The starting design is an 84-residue minibinder, two helices joined by a loop, lying against an OmpA family protein from an unclassified Lysobacter. Nothing here was measured: the structures and all effects on binding are predictions.

Target sequence: MTKIVCGITAWFFAVATTGCAKSELQRESLPPLTSIELNRVHFKAGHPMPGESLDSAVLGPIDKQLSLLKENVALLLNTPGLGAEVIGFSDVNECSGAECRSLSSRRAQLVYRWLLDQSVPASKIKMGEPGGSDWPVDNGVSEQSREKNRRVQLEFLILEGGH

Starting binder: MSEEEEEEEEEEEDIEVAEYYVKKLEEAMTLIDMVVESYLENGEEGMSLEIFFKVLLKLLKFQIEVLEEFIEFVEKVLERLEEQ

Predicted complex (target, then binder):
């Protein structure tokens, strides 16, 4: 219910929450804001395959991608109270249906594990719901446009308790 | 259903949207304060000056975006009220 307002049932995202007439119109149209985020990581089309390493899956040059992630690590390790939500995304051309959520999830899992390997405490990072292909940052059909969508975003999270 | 009840509902929804924007501004300012305090305590032993200013710039640009959207919302509400 609720927020179909109400956007509750996190597991089933099921926007099948239909039934809130008036409140739906205004509450559901809360203005979209871009989220505040750390550096993104971009992926090769269709990657990772299950079991593939982050180094193999990210769009080259790998050193530049890892440098951006290391900046994220420095900020997270040195700013008490700061966390990140790790959210994967896909481009509509590389997958279809449930495949897009699975690919998005694999992308986020690789980055999440990489952050843990860099000694970011698990209490500072949260896996977000996979974004799939429904949230493009660029709707163009060129490879340059599609590359922007094949990504993991790390969104700022203020941890309860501050320090 | 009375016109008073509809106006109260609309007013409550407008206030909820305004509260949403205020919370986003507060969130951004909290992040700025946290990053600045961290750098003042640890200096470059914690994070480089370059990273510090890159993050500060991101946070400041986000605040500007929130303010611009908030202003647009307020303008829309005022237009709506003037039509009544």
């Amino acid at each position: 219910m609720t927020k179909i307002v109400c956007g509750i049932t996190a597991w089933f995202f099921a926007v099948a929450t239909t039934g809130c007439a008036k409140s739906e119109l205004q509450r559901e149209s809360l203005p979209p804001l871009t989220s505040i985020e750390l550096n993104r990581v971009h992926f090769k089309a269709g990657h990772p395959m299950p079991g593939e390493s982050l180094d193999s899956a990210v769009l080259g040059p790998i050193d530049k991608q890892l440098s951006l992630l290391k900046e994220n690590v420095a900020l997270l390790l040195n700013t008490p109270g700061l966390g990140a939500e790790v959210i994967g995304f896909s481009d509509v051309n590389e997958c279809s249906g449930a495949e897009c959520r699975s690919l998005s999830s694999r992308r986020a899992q690789l980055v999440y594990r990489w952050l843990l390997d860099q000694s970011v405490p698990a209490s500072k990072i949260k896996m977000g719901e996979p974004g799939g292909s429904d949230w493009p940052v660029d709707n163009g059909v060129s490879e340059q446009s599609r590359e922007k969508n094949r990504r993991v975003q790390l969104e700022f999270l203020i941890l309860e308790g501050g320090h | 259903m009375s016109e008073e009840e509809e106006e109260e509902e609309e007013e409550e929804e407008d206030i909820e949207v305004a509260e949403y924007y205020v919370k986003k501004l507060e969130e951004a300012m909290t992040l700025i304060d946290m990053v600045v305090e961290s750098y003042l305590e640890n200096g470059e032993e914690g994070m480089s000056l370059e990273i510090f200013f890159k993050v500060l710039l991101k946070l400041l640009k986000f605040q500007i975006e929130v303010l611009e959207e908030f202003i647009e919302f307020v303008e829309k509400v005022l237009e709506r009220l003037e039509e009544q």

The binder's first helix runs from the target's Pro31 and Leu33, across strand residues Phe156 and Ile158, to Asn78 and Thr79. Its connecting loop meets the target helix at Leu75 and Asn78, and its second helix returns past Ile36 to Leu33. Each variant modifies the working design, the best one so far, and substitutions always refer to the binder.

The first variant is Glu6Arg + Ser38Pro + Ile51Asp. Glu6 has no stable contact, Ser38 hydrogen-bonds to the target's Asn78 backbone, and Ile51 rests against its Glu71. In predicted binding, this is a step backward, and no reliable pose emerges. Proline may disrupt the first helix, or aspartate may repel Glu71.

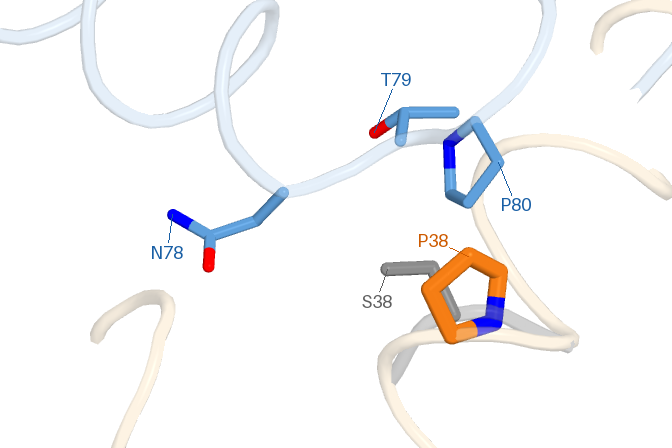
Ser38Pro near Asn78, Thr79 and Pro80, overlaid on the earlier pose, with the old side chain gray, the new one orange and target residues blue. Here and below, any dashes link polar atoms that lie close in one sampled model; a bond that most other predictions lack is treated as absent in the text.

In Tyr21His + Glu37Asp, the tyrosine touches the target's Pro31 and Leu33, while the glutamate has no regular partner. Computed affinity holds steady. The binder shifts and His21 keeps only Leu33, suggesting that the Pro31 contact is dispensable here.

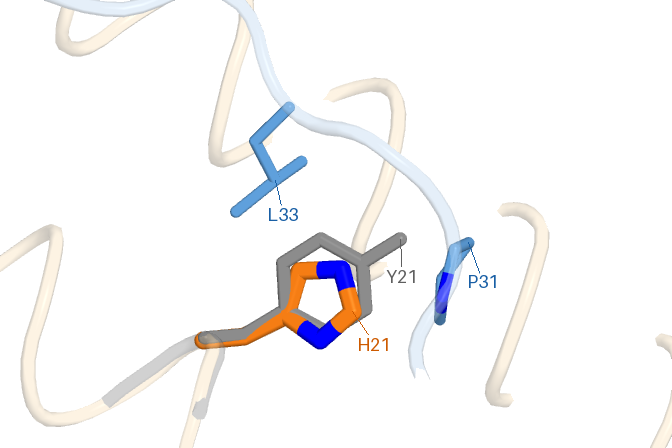
Tyr21His beside the target's Pro31 and Leu33.

Glu27Gln + Met47Phe changes residues lying against the target's Ile158 and Leu75, respectively. This binder is expected to bind more avidly, and becomes the working design. It settles into a new position where Gln27 only grazes the strand, but Phe47 spans the target's Ala74, Leu75 and Asn78. The broad ring plausibly covers that helix better, though the glutamine may contribute too.

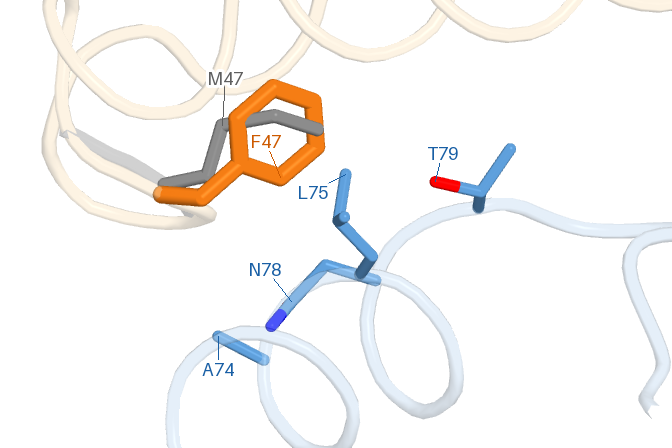
Met47Phe with the target's Ala74, Leu75, Asn78 and Thr79.

Next comes Glu26Ser + Val35Tyr + Gly46Thr. Glu26 makes no lasting contact, Val35 brushes the target's Thr79, and the Gly46 backbone hydrogen-bonds to its Asn78. The trio appears to compromise predicted binding severely. Tyr35 reaches the target's Leu75, Phe47 loses it, and the loop's hydrogen bond disappears. Tyrosine may crowd the site, or threonine may distort the loop.

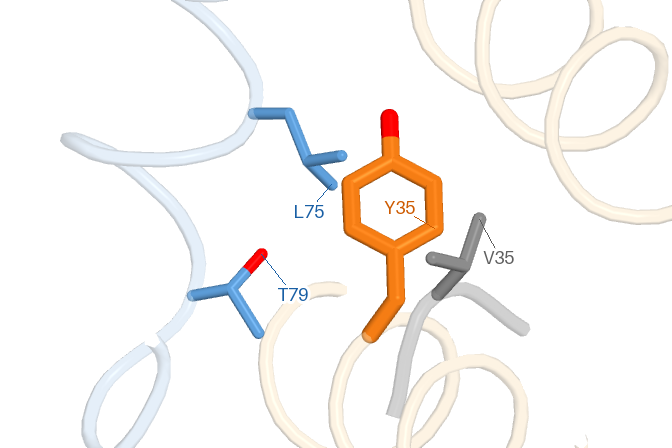
Val35Tyr near the target's Leu75 and Thr79.

Gln27Ser + Ala28Gly + Leu31Ala shortens three side chains. The first two touch the target lightly, while Leu31 nestles among its Ile36, Phe156 and Ile158. Modelled affinity comes out behind. Ala31 loses Phe156 and only skims the isoleucines, probably leaving a hydrophobic patch underfilled. Glycine may also weaken the helix.

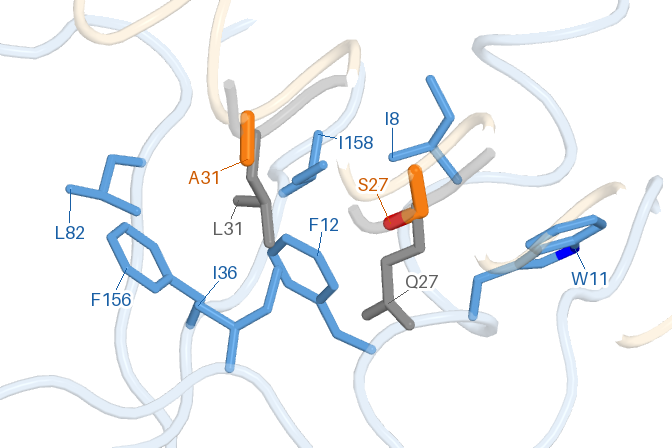
Leu31Ala and Gln27Ser, with target residues including Ile36, Phe156 and Ile158.

Glu37Leu + Phe62Trp replaces a glutamate without a steady partner and a ring lying along the target's Thr34, Ser35 and Ile36. The prediction is looser binding. Leu37 finds no partner either, while Trp62 keeps Ile36 and hydrogen-bonds to the Thr34 backbone. The binder moves, so the larger ring may fit less comfortably despite that bond.

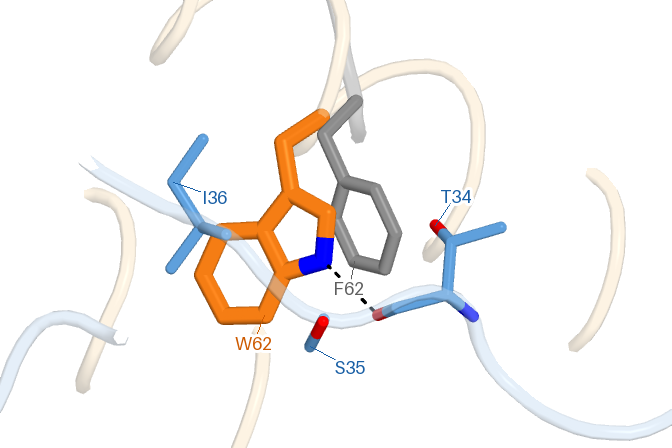
Phe62Trp against the target's Thr34, Ser35 and Ile36.

In Met34Glu + Ser38Ala, the methionine covers the target's Thr79, Gly81, Leu82 and Ile158, and the serine bonds to its Asn78 backbone. For predicted binding, this is a large step backward, leaving no trustworthy pose. Burying a charge on this mostly nonpolar surface could be costly, although the serine's hydrogen bond is removed too.

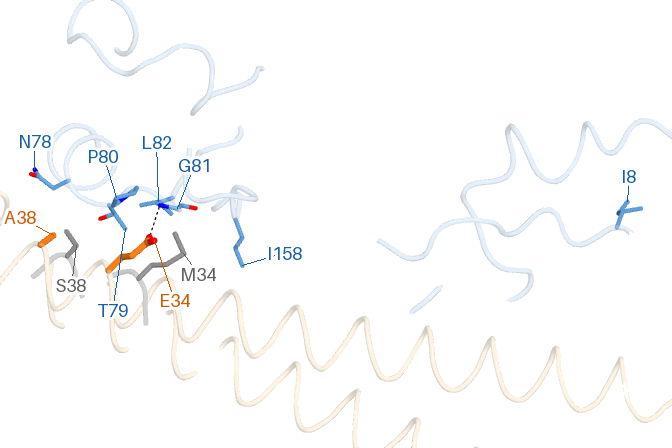
Met34Glu and Ser38Ala, with target residues including Asn78, Thr79, Gly81 and Leu82.

Val35His + Glu69Phe alters a light contact with the target's Thr79 and a firmer one with its Leu33. Computed affinity declines sharply, and the binder cannot be placed with confidence. As with tyrosine, a ring at position 35 may be too bulky, but Phe69 could also be responsible.

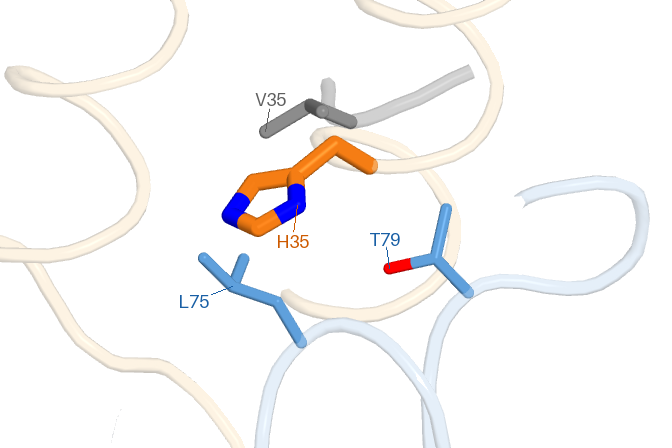
Val35His near the target's Leu75 and Thr79, overlaid on the earlier pose.

With Ile51Thr + Glu69Lys, the outgoing isoleucine touches the target's Glu71 and Leu75, and the glutamate its Leu33. The binder is predicted to hold on more tightly, so both substitutions are carried forward. Thr51 keeps Leu75, while Lys69 meets the target's Pro31 and hydrogen-bonds to its Pro32 backbone. The binder's Phe62 and Val66 now reach Leu33, so better seating along this loop may explain the gain.

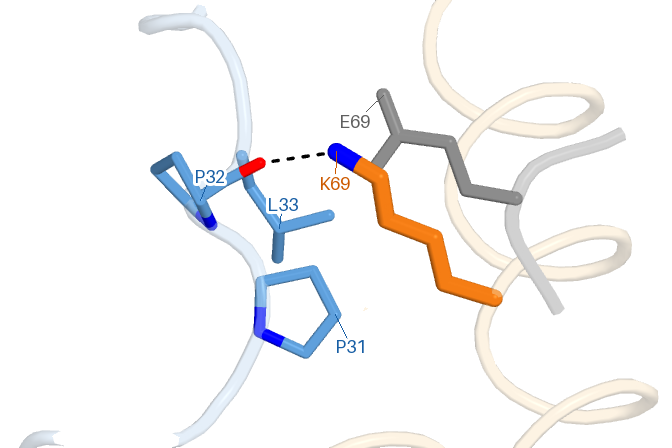
Glu69Lys beside the target's Pro31, Pro32 and Leu33.

Glu10Gln + Glu11Arg + Val55Ala changes two residues with no stable contact and a valine touching the target's Leu75 and Phe156. The combination appears neutral in the prediction. Ala55 retains only Leu75, while the binder's Asn42 gains a hydrogen bond to the target's Asn78 backbone, perhaps offsetting the loss.

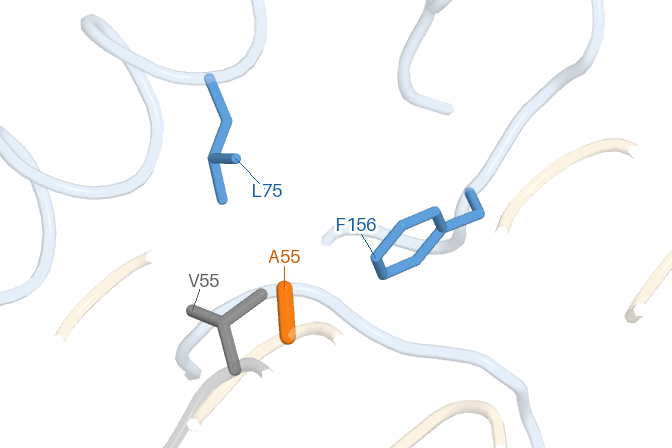
Val55Ala with the target's Leu75 and Phe156.

Tyr20Thr + Ser38Asp + Gly46Asp replaces a ring resting on the target's Leu30 and Leu33, along with two hydrogen-bond partners of its Asn78. Predicted affinity falls far behind, with no dependable pose. Two negative charges may be poorly accommodated around Asn78, and threonine lacks the ring's reach.

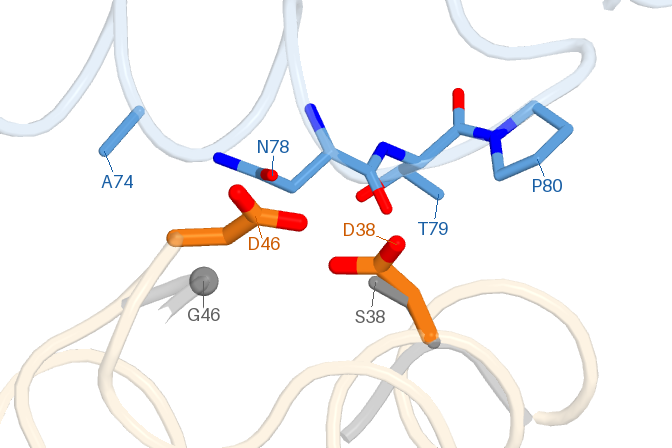
Ser38Asp and Gly46Asp near the target's Ala74, Asn78, Thr79 and Pro80, overlaid on the earlier pose.

Next is Tyr21His + Leu59Tyr + Phe62Tyr. Tyr21 now only grazes the target, Leu59 touches its Ile36 and Phe156, and Phe62 covers its Leu33, Thr34 and Ile36. Modelled binding is much looser. Tyr59 keeps both partners, but Tyr62 loses Leu33 and the binder's distant Phe47 and Thr51 also shed contacts. Since His21 was tolerated earlier, the new tyrosines are likelier culprits, perhaps levering the binder out of position.

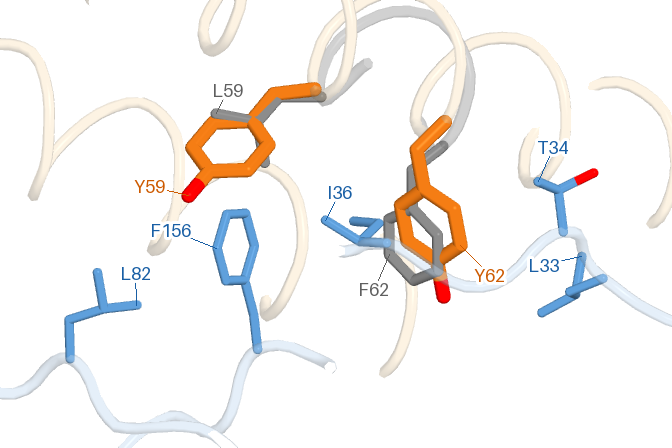
Phe62Tyr and Leu59Tyr with the target's Leu33, Thr34, Ile36, Leu82 and Phe156.

Glu3Ala + Leu31Ile changes a residue with no steady contact and the leucine amid the target's Ile36, Phe156 and Ile158. In predicted binding, it is neither a gain nor a loss. Ile31 trades Ile36 for the target's Leu82 and keeps the other two, suggesting that hydrophobic bulk matters more here than exact shape.

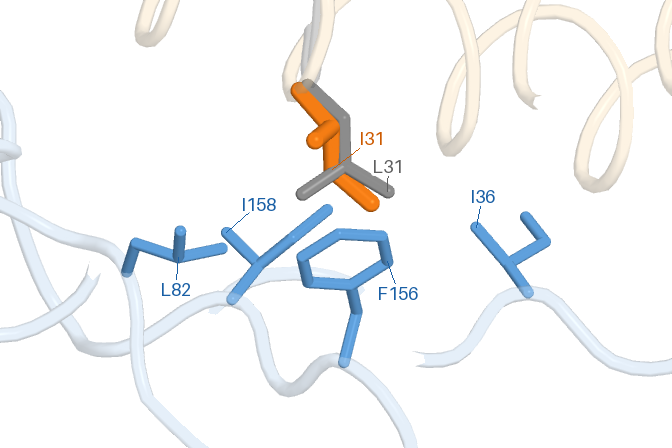
Leu31Ile among the target's Ile36, Leu82, Phe156 and Ile158.

In Met34Leu + Ser38Ala + Asn42Lys, Met34 starts against the target's Thr79, Gly81 and Leu82, Ser38 bonds to its Asn78 backbone, and Asn42 brushes that same asparagine. Computed affinity improves, and this becomes the working design. Leu34 keeps only Gly81 and Ala38 only Thr79, but Lys42 lies along Asn78 and hydrogen-bonds to it, possibly more than replacing the serine's bond. Alanine's acceptance here also points to Glu34 as the problem in the earlier pairing.

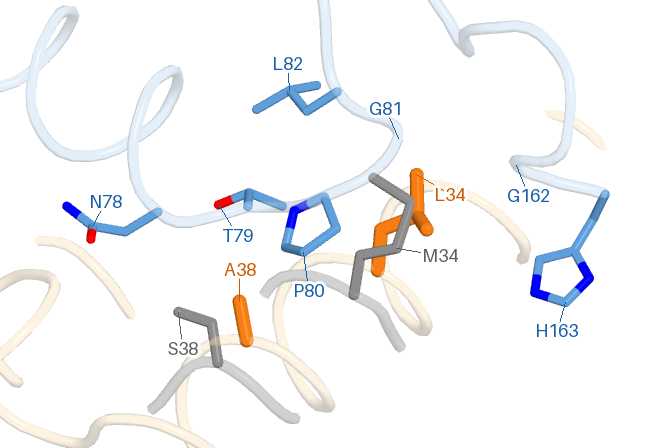
Met34Leu and Ser38Ala, with target residues including Asn78, Thr79, Gly81 and Leu82.

Tyr20Ile + Gly46Met replaces the ring spanning the target's Arg27, Leu30 and Leu33, and the glycine bonded to its Asn78. This binder is expected to bind far less avidly. Ile20 holds only Leu30, Met46 touches Asn78 without the hydrogen bond, and the binder's Leu31 slips off the target's Phe156. Either lost ring coverage or an altered loop could be the cause.

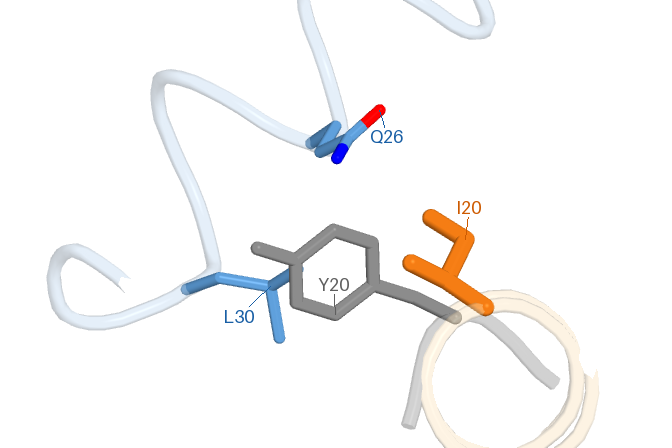
Tyr20Ile near the target's Gln26 and Leu30.

The best design overall carries Glu27Gln + Met34Leu + Ser38Ala + Asn42Lys + Met47Phe + Ile51Thr + Glu69Lys. It is predicted to bind far better than the starting design, with a confidently modelled interface.

Final binder: MSEEEEEEEEEEEDIEVAEYYVKKLEQAMTLIDLVVEAYLEKGEEGFSLETFFKVLLKLLKFQIEVLEKFIEFVEKVLERLEEQ

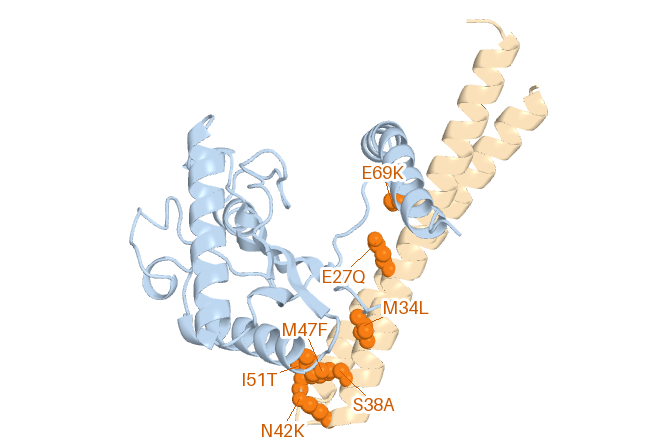
The final complex, with the target pale blue, the binder pale orange and side chains that differ from the start as orange spheres.

For this target, the predictions favor a hydrophobic center: leucine or isoleucine at binder position 31 and leucine at 59 against the target's Ile36 and Phe156, with a nonpolar residue at 34 nearby. At one end, the binder's Phe47 covers the target's Ala74 and Leu75, Lys42 and the Gly46 backbone hydrogen-bond to Asn78, and Lys54 forms a salt bridge with Glu71. At the other, the binder's Tyr20, Phe62, Glu65, Val66 and Lys69 line the target's loop around Leu33.

The predictions disfavor replacing the binder's Gly46 or Tyr20, shrinking 31, putting a ring at 35, enlarging 59 or 62, using proline at 38, and placing acidic residues at 34, 38 or 51. Because every variant combines substitutions, these preferences for single positions remain inferences.